Engineer: A phenylalanine on one strand of the dirigent protein from Ceratopteris richardii marks the site for this three-helix, 76-residue minibinder.

The target sequence is: MAAVLTRIDPSASMMILALVSGLLIHHASQNAVAVDSGSSCNSDSAKWPGPPPFRECRLQYYVQVVVGDVSLNQNLLPPLNQSYSGPFGHAELFAFNATEKPEQASTRIGFVRGFTIDSAYKASDIVDLIEVELISYDDGKYKGTIQIQGEIRAISPNEVAIVGGTGSFRGARGFGFIERVLFDGPYRRFHHDLHFIYN

The starting binder is: MTDEQREKIDKTQAEADKYWQKVEENAADGKDPAKAEKYKQKAREKDAELADLIEQAIEENEVDEDLIEFVYGLIF

Predicted starting complex, target first:
Amino acid sequence: MAAVLTRIDPSASMMILALVSGLLIHHASQNAVAVDSGSSCNSDSAKWPGPPPFRECRLQYYVQVVVGDVSLNQNLLPPLNQSYSGPFGHAELFAFNATEKPEQASTRIGFVRGFTIDSAYKASDIVDLIEVELISYDDGKYKGTIQIQGEIRAISPNEVAIVGGTGSFRGARGFGFIERVLFDGPYRRFHHDLHFIYN
Amino acid sequence: MTDEQREKIDKTQAEADKYWQKVEENAADGKDPAKAEKYKQKAREKDAELADLIEQAIEENEVDEDLIEFVYGLIF
């Protein structure tokens, strides 16, 4: 009780901050304006019309990569400082097609844009990327963006967090796995296996 | 990195890619999903072996531009 009133003047302090524990605090607590979580968190989707909400648990697709193509810039930033690791600060930029099936010519369902920055902290960890992605998705039923980020290391699979979305994916949360499923000359293919968690 | 280390990594990667290709060939509708799953397991075993080889190469060699470029080429 006195500890919560440590800044009070000695003699007149009893009157000012009357932070008397039991009676005032308890009564104020019971009569305090409660935050109505329904009212303050309740976004009316009719005010912000859009595509149907995505409410399924899982979404899978394939990302088609061509090394050396304009869609991948492997030298956006050179390494900055070698006091941590040699590649520390090296950054890459990408914009890849996403397809429904593994084949490159299969139905395009989106576009995966993003970047990586290598932040390998230990000198012995020469690949430890922060990857951020903006996935534009449109399968004719659901449309919007999915935002993911996570740690990418040299070999798959790599787990990422679903941190948000727009359109059909408003409020999206969850996790995903990125797995390389093709390595053939300049061609790469990644499987995105996204798992949505609804509260 | 030694030529032997590079050759072993390249060979292991090629084996993993062969199994991933077999997964595609068997996963289509009306094909053999049990066989596709068997090949997926083999592909993932090779990817794990590849990860161990890369980690070993990093531990046994000086970290220089050639090793960094090589490891980065395996990510994308």
């Amino acid at each position: 009780m006195a500890a919560v009133l440590t800044r009070i003047d000695p003699s007149a302090s009893m009157m000012i901050l009357a932070l008397v524990s039991g009676l005032l605090i308890h009564h104020a607590s019971q009569n305090a304006v409660a935050v109505d979580s329904g009212s303050s968190c309740n976004s009316d989707s009719a005010k912000w019309p859009g595509p149907p909400p995505f409410r399924e648990c899982r979404l899978q697709y394939y990302v088609q990569v061509v090394v050396g193509d304009v869609s991948l810039n492997q030298n956006l930033l050179p390494p900055l400082n070698q006091s941590y690791s040699g590649p520390f600060g090296h950054a890459e930029l990408f914009a890849f097609n996403a397809t429904e099936k593994p084949e490159q010519a299969s139905t395009r369902i989106g576009f995966v844009r993003g970047f990586t920055i290598d932040s390998a902290y230990k000198a012995s960890d020469i690949v430890d990327l922060i990857e951020v992605e903006l996935i534009s998705y449109d399968d004719g039923k659901y449309k919007g963006t999915i935002q993911i980020q996570g740690e990418i290391r040299a070999i798959s699979p790599n787990e990422v967090a679903i941190v948000g979305g727009t359109g059909s994916f408003r409020g999206a949360r969850g996790f995903g796995f990125i797995e390389r499923v093709l390595f053939d000359g300049p061609y790469r293919r990644f499987h995105h296996d996204l798992h949505f968690i609804y509260n | 990195m030694t030529d032997e280390q590079r050759e072993k990594i390249d060979k292991t990667q090629a084996e993993a890619d062969k199994y991933w290709q077999k997964v595609e060939e068997n996963a289509a509708d009306g094909k053999d999903p049990a066989k596709a799953e068997k090949y997926k397991q083999k592909a993932r075993e090779k990817d794990a072996e590849l990860a161990d080889l890369i980690e070993q190469a990093i531990e046994e060699n000086e970290v220089d531009e050639d090793l960094i470029e090589f490891v980065y080429g395996l990510i994308f």

Analyst: All structures here, and every gain or loss of binding, are computed rather than measured. Each variant is compared with the template, the best design up to that point.

Engineer: What do Q13W, D17K and I58V do?

Analyst: Together they are predicted to be strongly deleterious. In the template, Q13 and D17 on helix 1 rest against that phenylalanine, target F183, while I58 on helix 2 touches target I126. The variant has no reliable placement, so crowding by tryptophan or lost reach with valine are only possibilities.

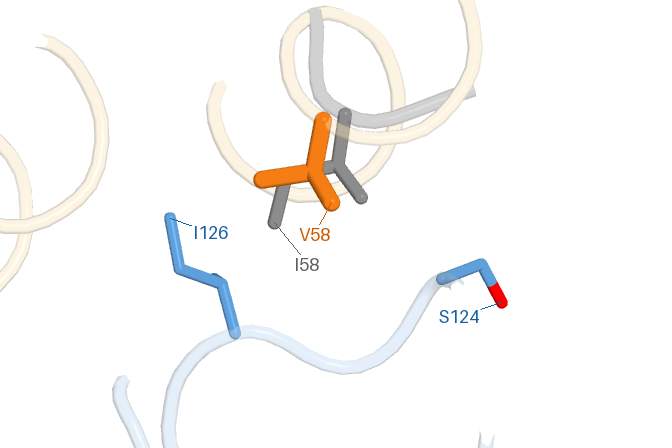
I58V near target S124 and I126, with the old side chain gray, the new one orange and target residues blue. Each close-up shows one of several predicted models, with close polar atoms joined by dashes; only those that persist from model to model count as bonds in the text.

Engineer: How about E24Q, Y72W and G73P?

Analyst: This set is predicted to be highly deleterious, and its docking is uncertain. Glutamine removes the charge that pairs E24 with target R189, and tryptophan lacks the hydroxyl of Y72, which hydrogen-bonds to target D118. Proline may also distort helix 3.

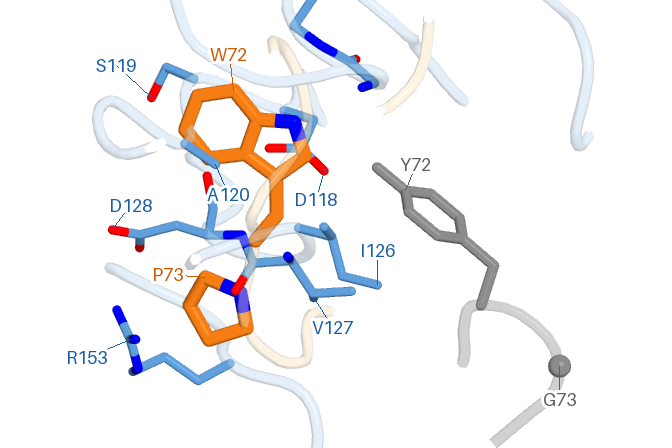
Y72W and G73P laid onto the template's pose, near target P87, D118 and V127.

Engineer: And W20F with Y72F?

Analyst: The pair is predicted to be strongly deleterious. W20 on helix 1 lies against target E179 and V181, and Y72 against target P87, H90, D118 and V127. Both positions stay aromatic, yet no dependable complex emerges. Losing the polar group facing D118 may contribute.

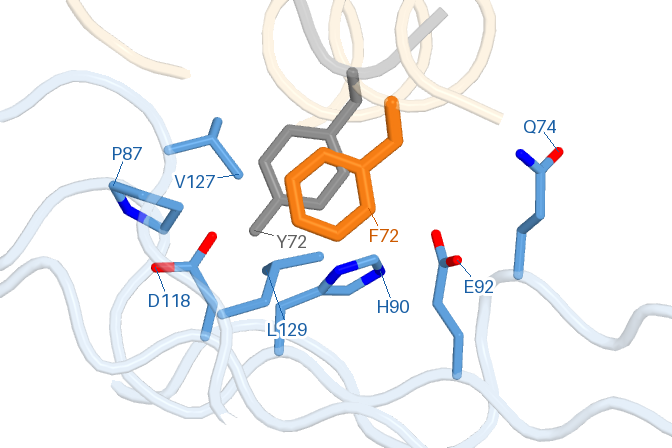
Y72F among target P87, H90, D118 and V127.

Engineer: What follows from W20Y, D47G and V63Y?

Analyst: They are predicted to be very deleterious, leaving the binder's position unresolved. Glycine removes the acid that D47 holds near target E179, but may loosen helix 2. The ring at position 20 also shrinks, while loop residue V63, which touches target I126, grows much larger.

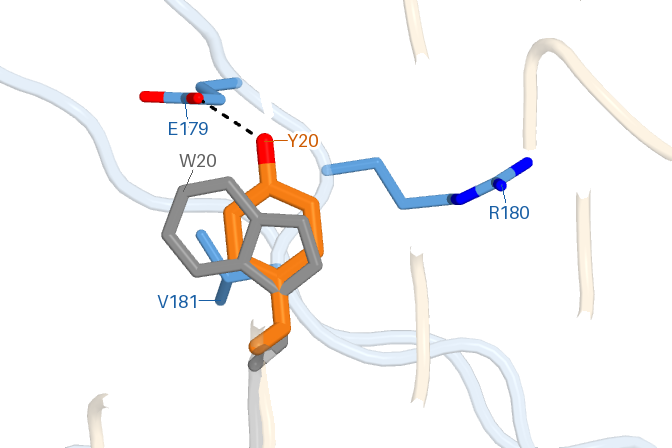
W20Y beside target E179, R180 and V181.

Engineer: What about Q13R, D17N and D47M?

Analyst: That combination is predicted to be strongly deleterious. Methionine should relieve the repulsion from target E179, but two helix 1 contacts with target F183 change as well. Without a trustworthy complex, the cause stays open.

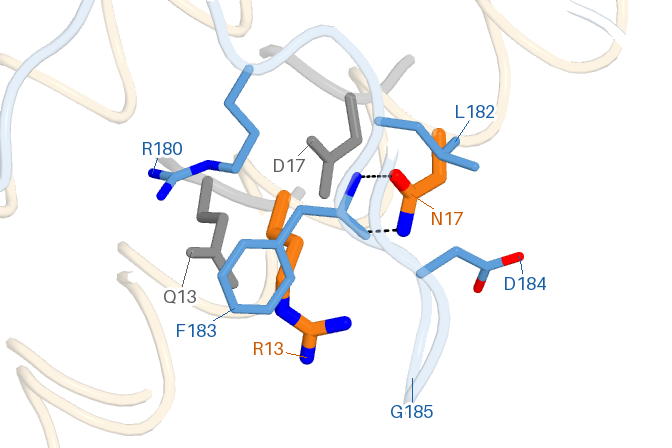
D17N and Q13R near target R180, F183 and D184.

Engineer: How do D17S, Q56K and L74M fare?

Analyst: They are predicted to be beneficial, and this variant becomes the template. Where D17 leans on target F183, S17 hydrogen-bonds to its backbone, a job that suits a small hydroxyl side chain. M74 on helix 3 keeps the backbone hydrogen bond to target R180 and also reaches F183, while K56 on helix 2 makes no lasting contact. Elsewhere, G73 gains a backbone hydrogen bond to target R188, and Y72 loses target V127. No single mutation can take the credit.

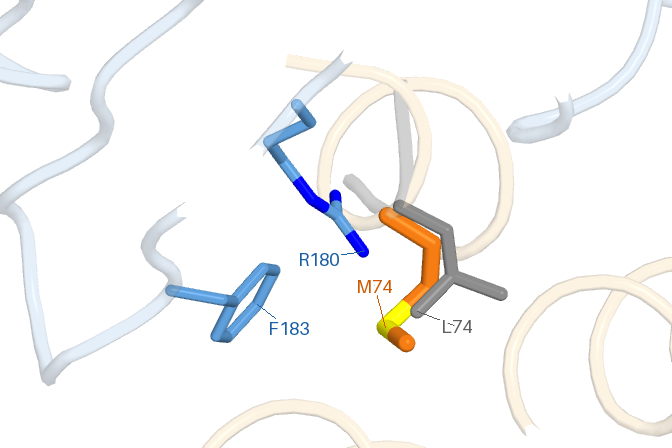
L74M beside target R180 and F183.

Engineer: What happens with D10E, W20F and Y72K?

Analyst: The result is predicted to be highly deleterious. D10 on helix 1 has no stable target partner, but W20 covers target E179 and V181, and Y72 contacts target P87, H90, E92, D118 and L129. The variant cannot be placed with confidence, so what replaces those contacts is unknown.

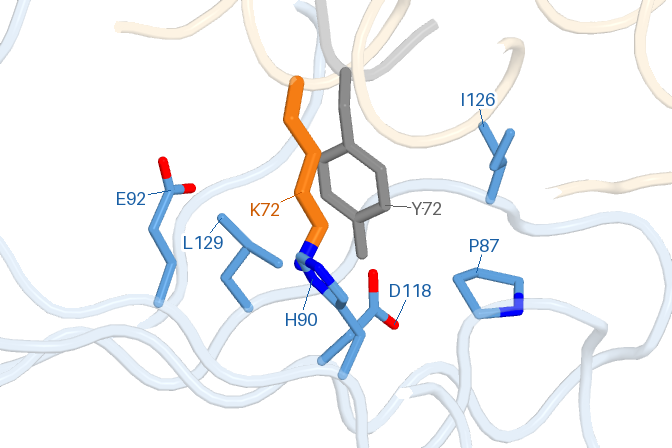
Y72K near target H90, E92 and D118.

Engineer: And W20F and Y72K with M74L?

Analyst: This version is predicted to be beneficial, and all three mutations enter the template. F20 keeps the tryptophan's partners. K72 gives up the tyrosine's hydrogen bond to target D118 for one to target H90, and touches target V127; its positive charge plausibly suits the nearby acids. The restored L74 loses target F183, while V71 gains target V127 and I75 gains target L129. L50 leaves target I155, and G73 loses its bond to target R188. Only positions 10 and 74 differ from the previous variant, so context matters, though the contacts do not show why.

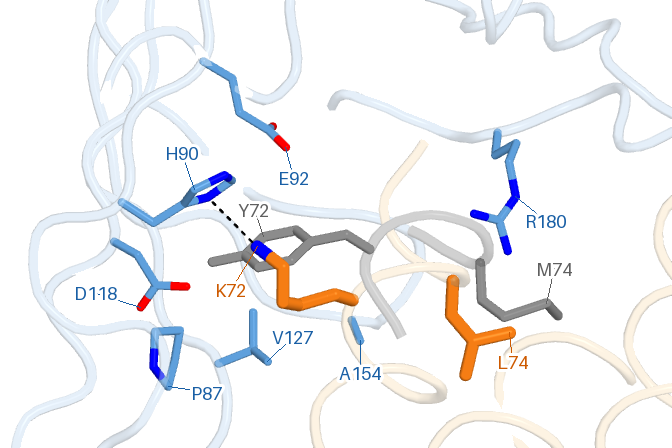
Y72K and M74L with target H90, D118, V127 and R180.

Engineer: What do S17N, F20W and K72Y give?

Analyst: They are predicted to be strongly deleterious. N17 still bonds to the backbone of target F183, and W20 has the same partners as F20. Y72 trades the hydrogen bond to target H90 for one to D118, while V71 and I75 lose target V127 and L129, respectively. Poorer seating of helix 3 is one possible reason.

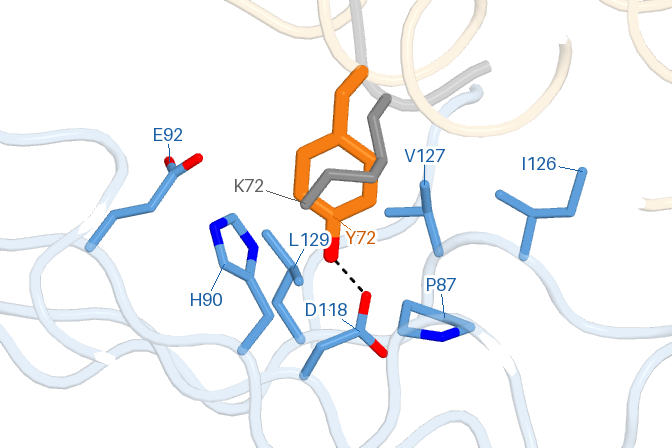
K72Y among target P87, H90, E92 and D118.

Engineer: How about R44H, A51W and F76R?

Analyst: These are predicted to be severely deleterious, with no credible docking. R44 on helix 2 forms a salt bridge with target E179 that histidine is unlikely to keep, and tryptophan adds bulk where A51 grazes target I155. The terminal F76 nestles against target L72, E92, F94 and F96, a largely nonpolar patch that probably suits arginine poorly.

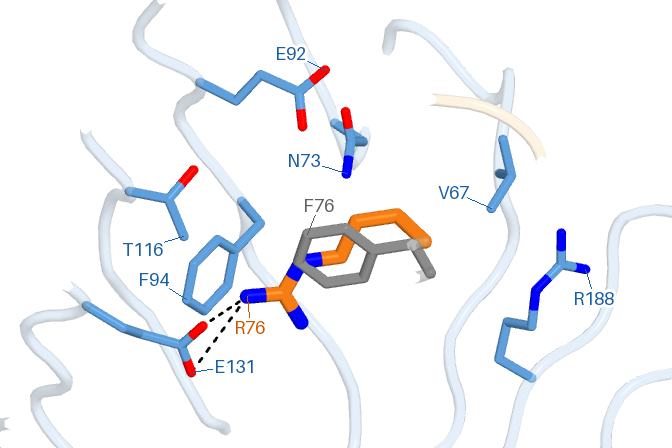
F76R near target E92, F94 and R188.

Engineer: What is the effect of S17D, F20W and E37Q?

Analyst: It is predicted to be strongly deleterious. The mutated positions explain little: D17 retains the bond to target F183's backbone, W20 retains target E179 and V181, and position 37 on helix 2 has no persistent contact either way. Despite some gains elsewhere, I75 loses target L129 and F76 loses target L72 and F96, which suggests a looser C-terminus.

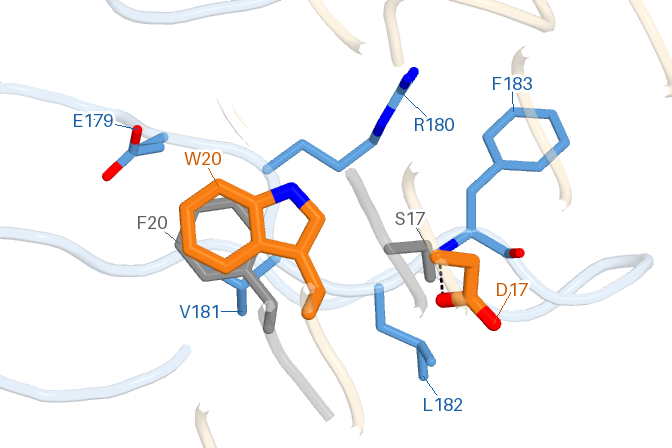
F20W and S17D along target E179, V181 and F183.

Engineer: And V71Y with K72D?

Analyst: The two are predicted to be highly deleterious, and the binder shifts. V71 sits against target I126 and V127, whereas Y71 moves in beside target H90 and hydrogen-bonds to D118. D72 loses the lysine's bond to H90 and lies near target E92, where like charges probably repel. Binder L67 also parts from target I126.

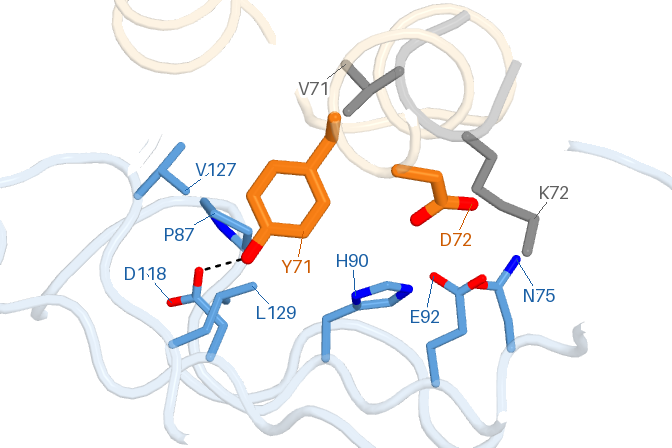
K72D and V71Y near target H90, E92 and D118, with the old binder laid onto the new pose.

Engineer: Where do D47E, A51M and L67S lead?

Analyst: This variant is predicted to be very deleterious, and its placement is unclear. Glutamate preserves the negative charge that the template holds near target E179, and methionine enlarges the residue beside target I155. Serine probably sacrifices the nonpolar contact between L67 on helix 3 and target I126.

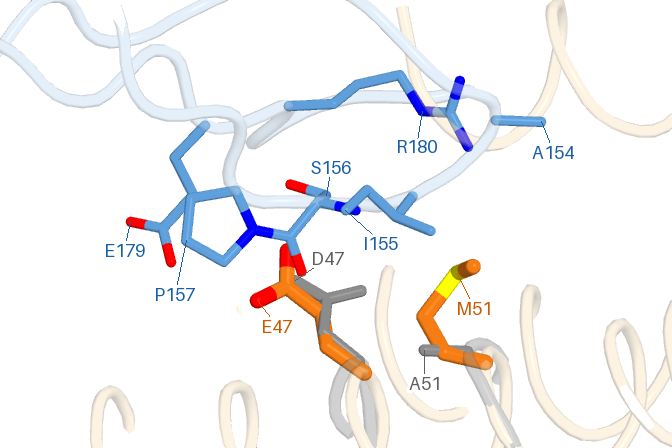
D47E and A51M laid onto the template's pose, near target I155, E179 and R180.

Engineer: What about I58V, V63S and L67T?

Analyst: They are predicted to be strongly deleterious. All three template residues gather around target I126. In the variant the binder moves: V58 meets target V127, S63 only brushes target Q82, and T67 has no regular partner. F20 and R44 also stop packing against target E179. Smaller or more polar side chains seem unable to hold the I126 loop the same way.

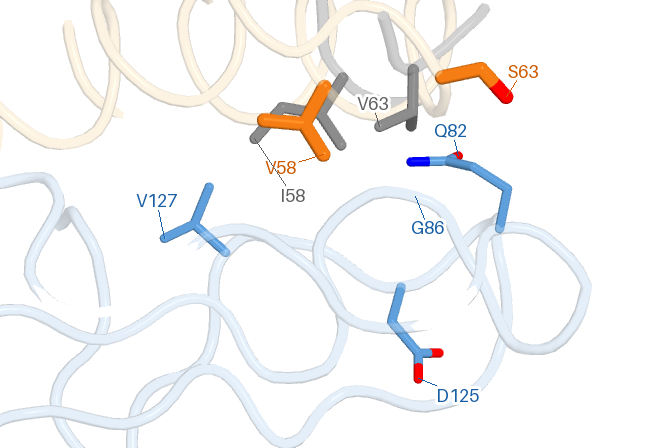
I58V and V63S near target Q82 and V127, with the old binder laid onto the new pose.

Engineer: How do F20W, E24L and G73F turn out?

Analyst: The trio is predicted to be highly deleterious, without a convincing complex. Leucine cannot keep E24's salt bridge to target R189. Tryptophan enlarges the ring over target V181, and phenylalanine may crowd the spot where G73 skims target F183 and R188.

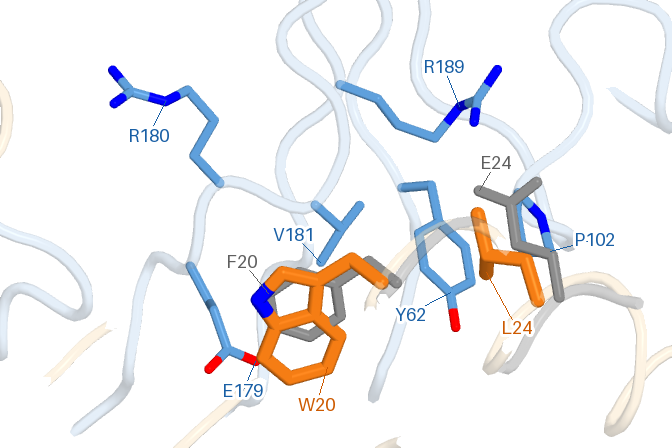
F20W and E24L laid onto the template's pose, near target P102, V181 and R189.

Engineer: And Q13T with G73S?

Analyst: This pair is predicted to be beneficial, and both are kept. T13 rests on target F183 as glutamine does, and S73, like glycine, only skims target F183 and R188. The gain may be indirect, since S17 now touches target L182 and L74 reaches F183.

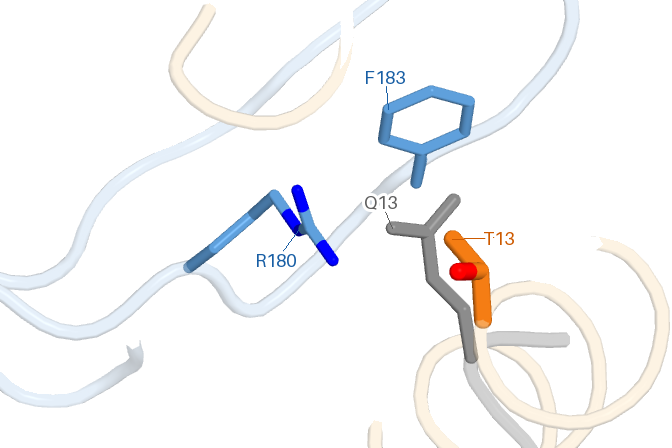
Q13T beside target R180 and F183.

Engineer: Which design is best overall?

Analyst: That last variant, whose mutations from the start, Q13T, D17S, W20F, Q56K, Y72K and G73S, are together predicted to be strongly beneficial.

Its sequence is: MTDEQREKIDKTTAEASKYFQKVEENAADGKDPAKAEKYKQKAREKDAELADLIEKAIEENEVDEDLIEFVKSLIF

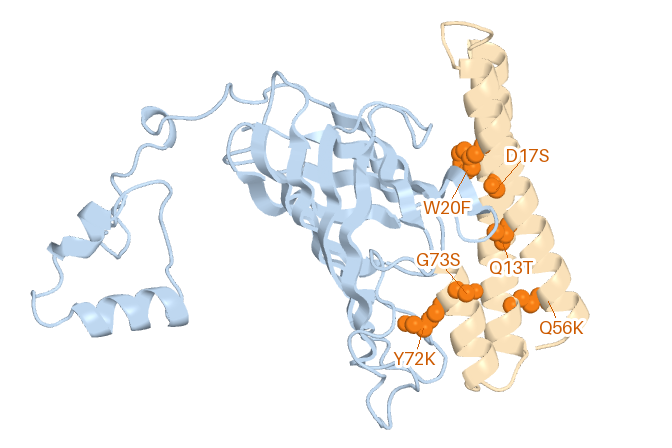
The final complex, with the target pale blue, the binder pale orange and side chains that differ from the start as orange spheres.

Engineer: What does this target want from a binder?

Analyst: Along the target strand from E179 to F183, the predictions favor small polar T13 and S17, the latter bonding to the backbone, and aromatic F20. Binder E24 and R44 supply opposite charges for target R189 and E179. Nonpolar I58, V63, L67, I68 and V71 surround target I126, I75 covers target V127, L129 and A154, and F76 meets target F94 and F96. In this background, lysine is favored at binder position 72, where it bonds to target H90 and, in the final model, forms a salt bridge with D118.

The predictions disfavor variants that put an acid near target E92, shrink the side chains around target I126, remove the salt bridges, charge the terminal side chain, or put proline or bulk at binder position 73. Those mutations all come in combinations, so each warning is an inference.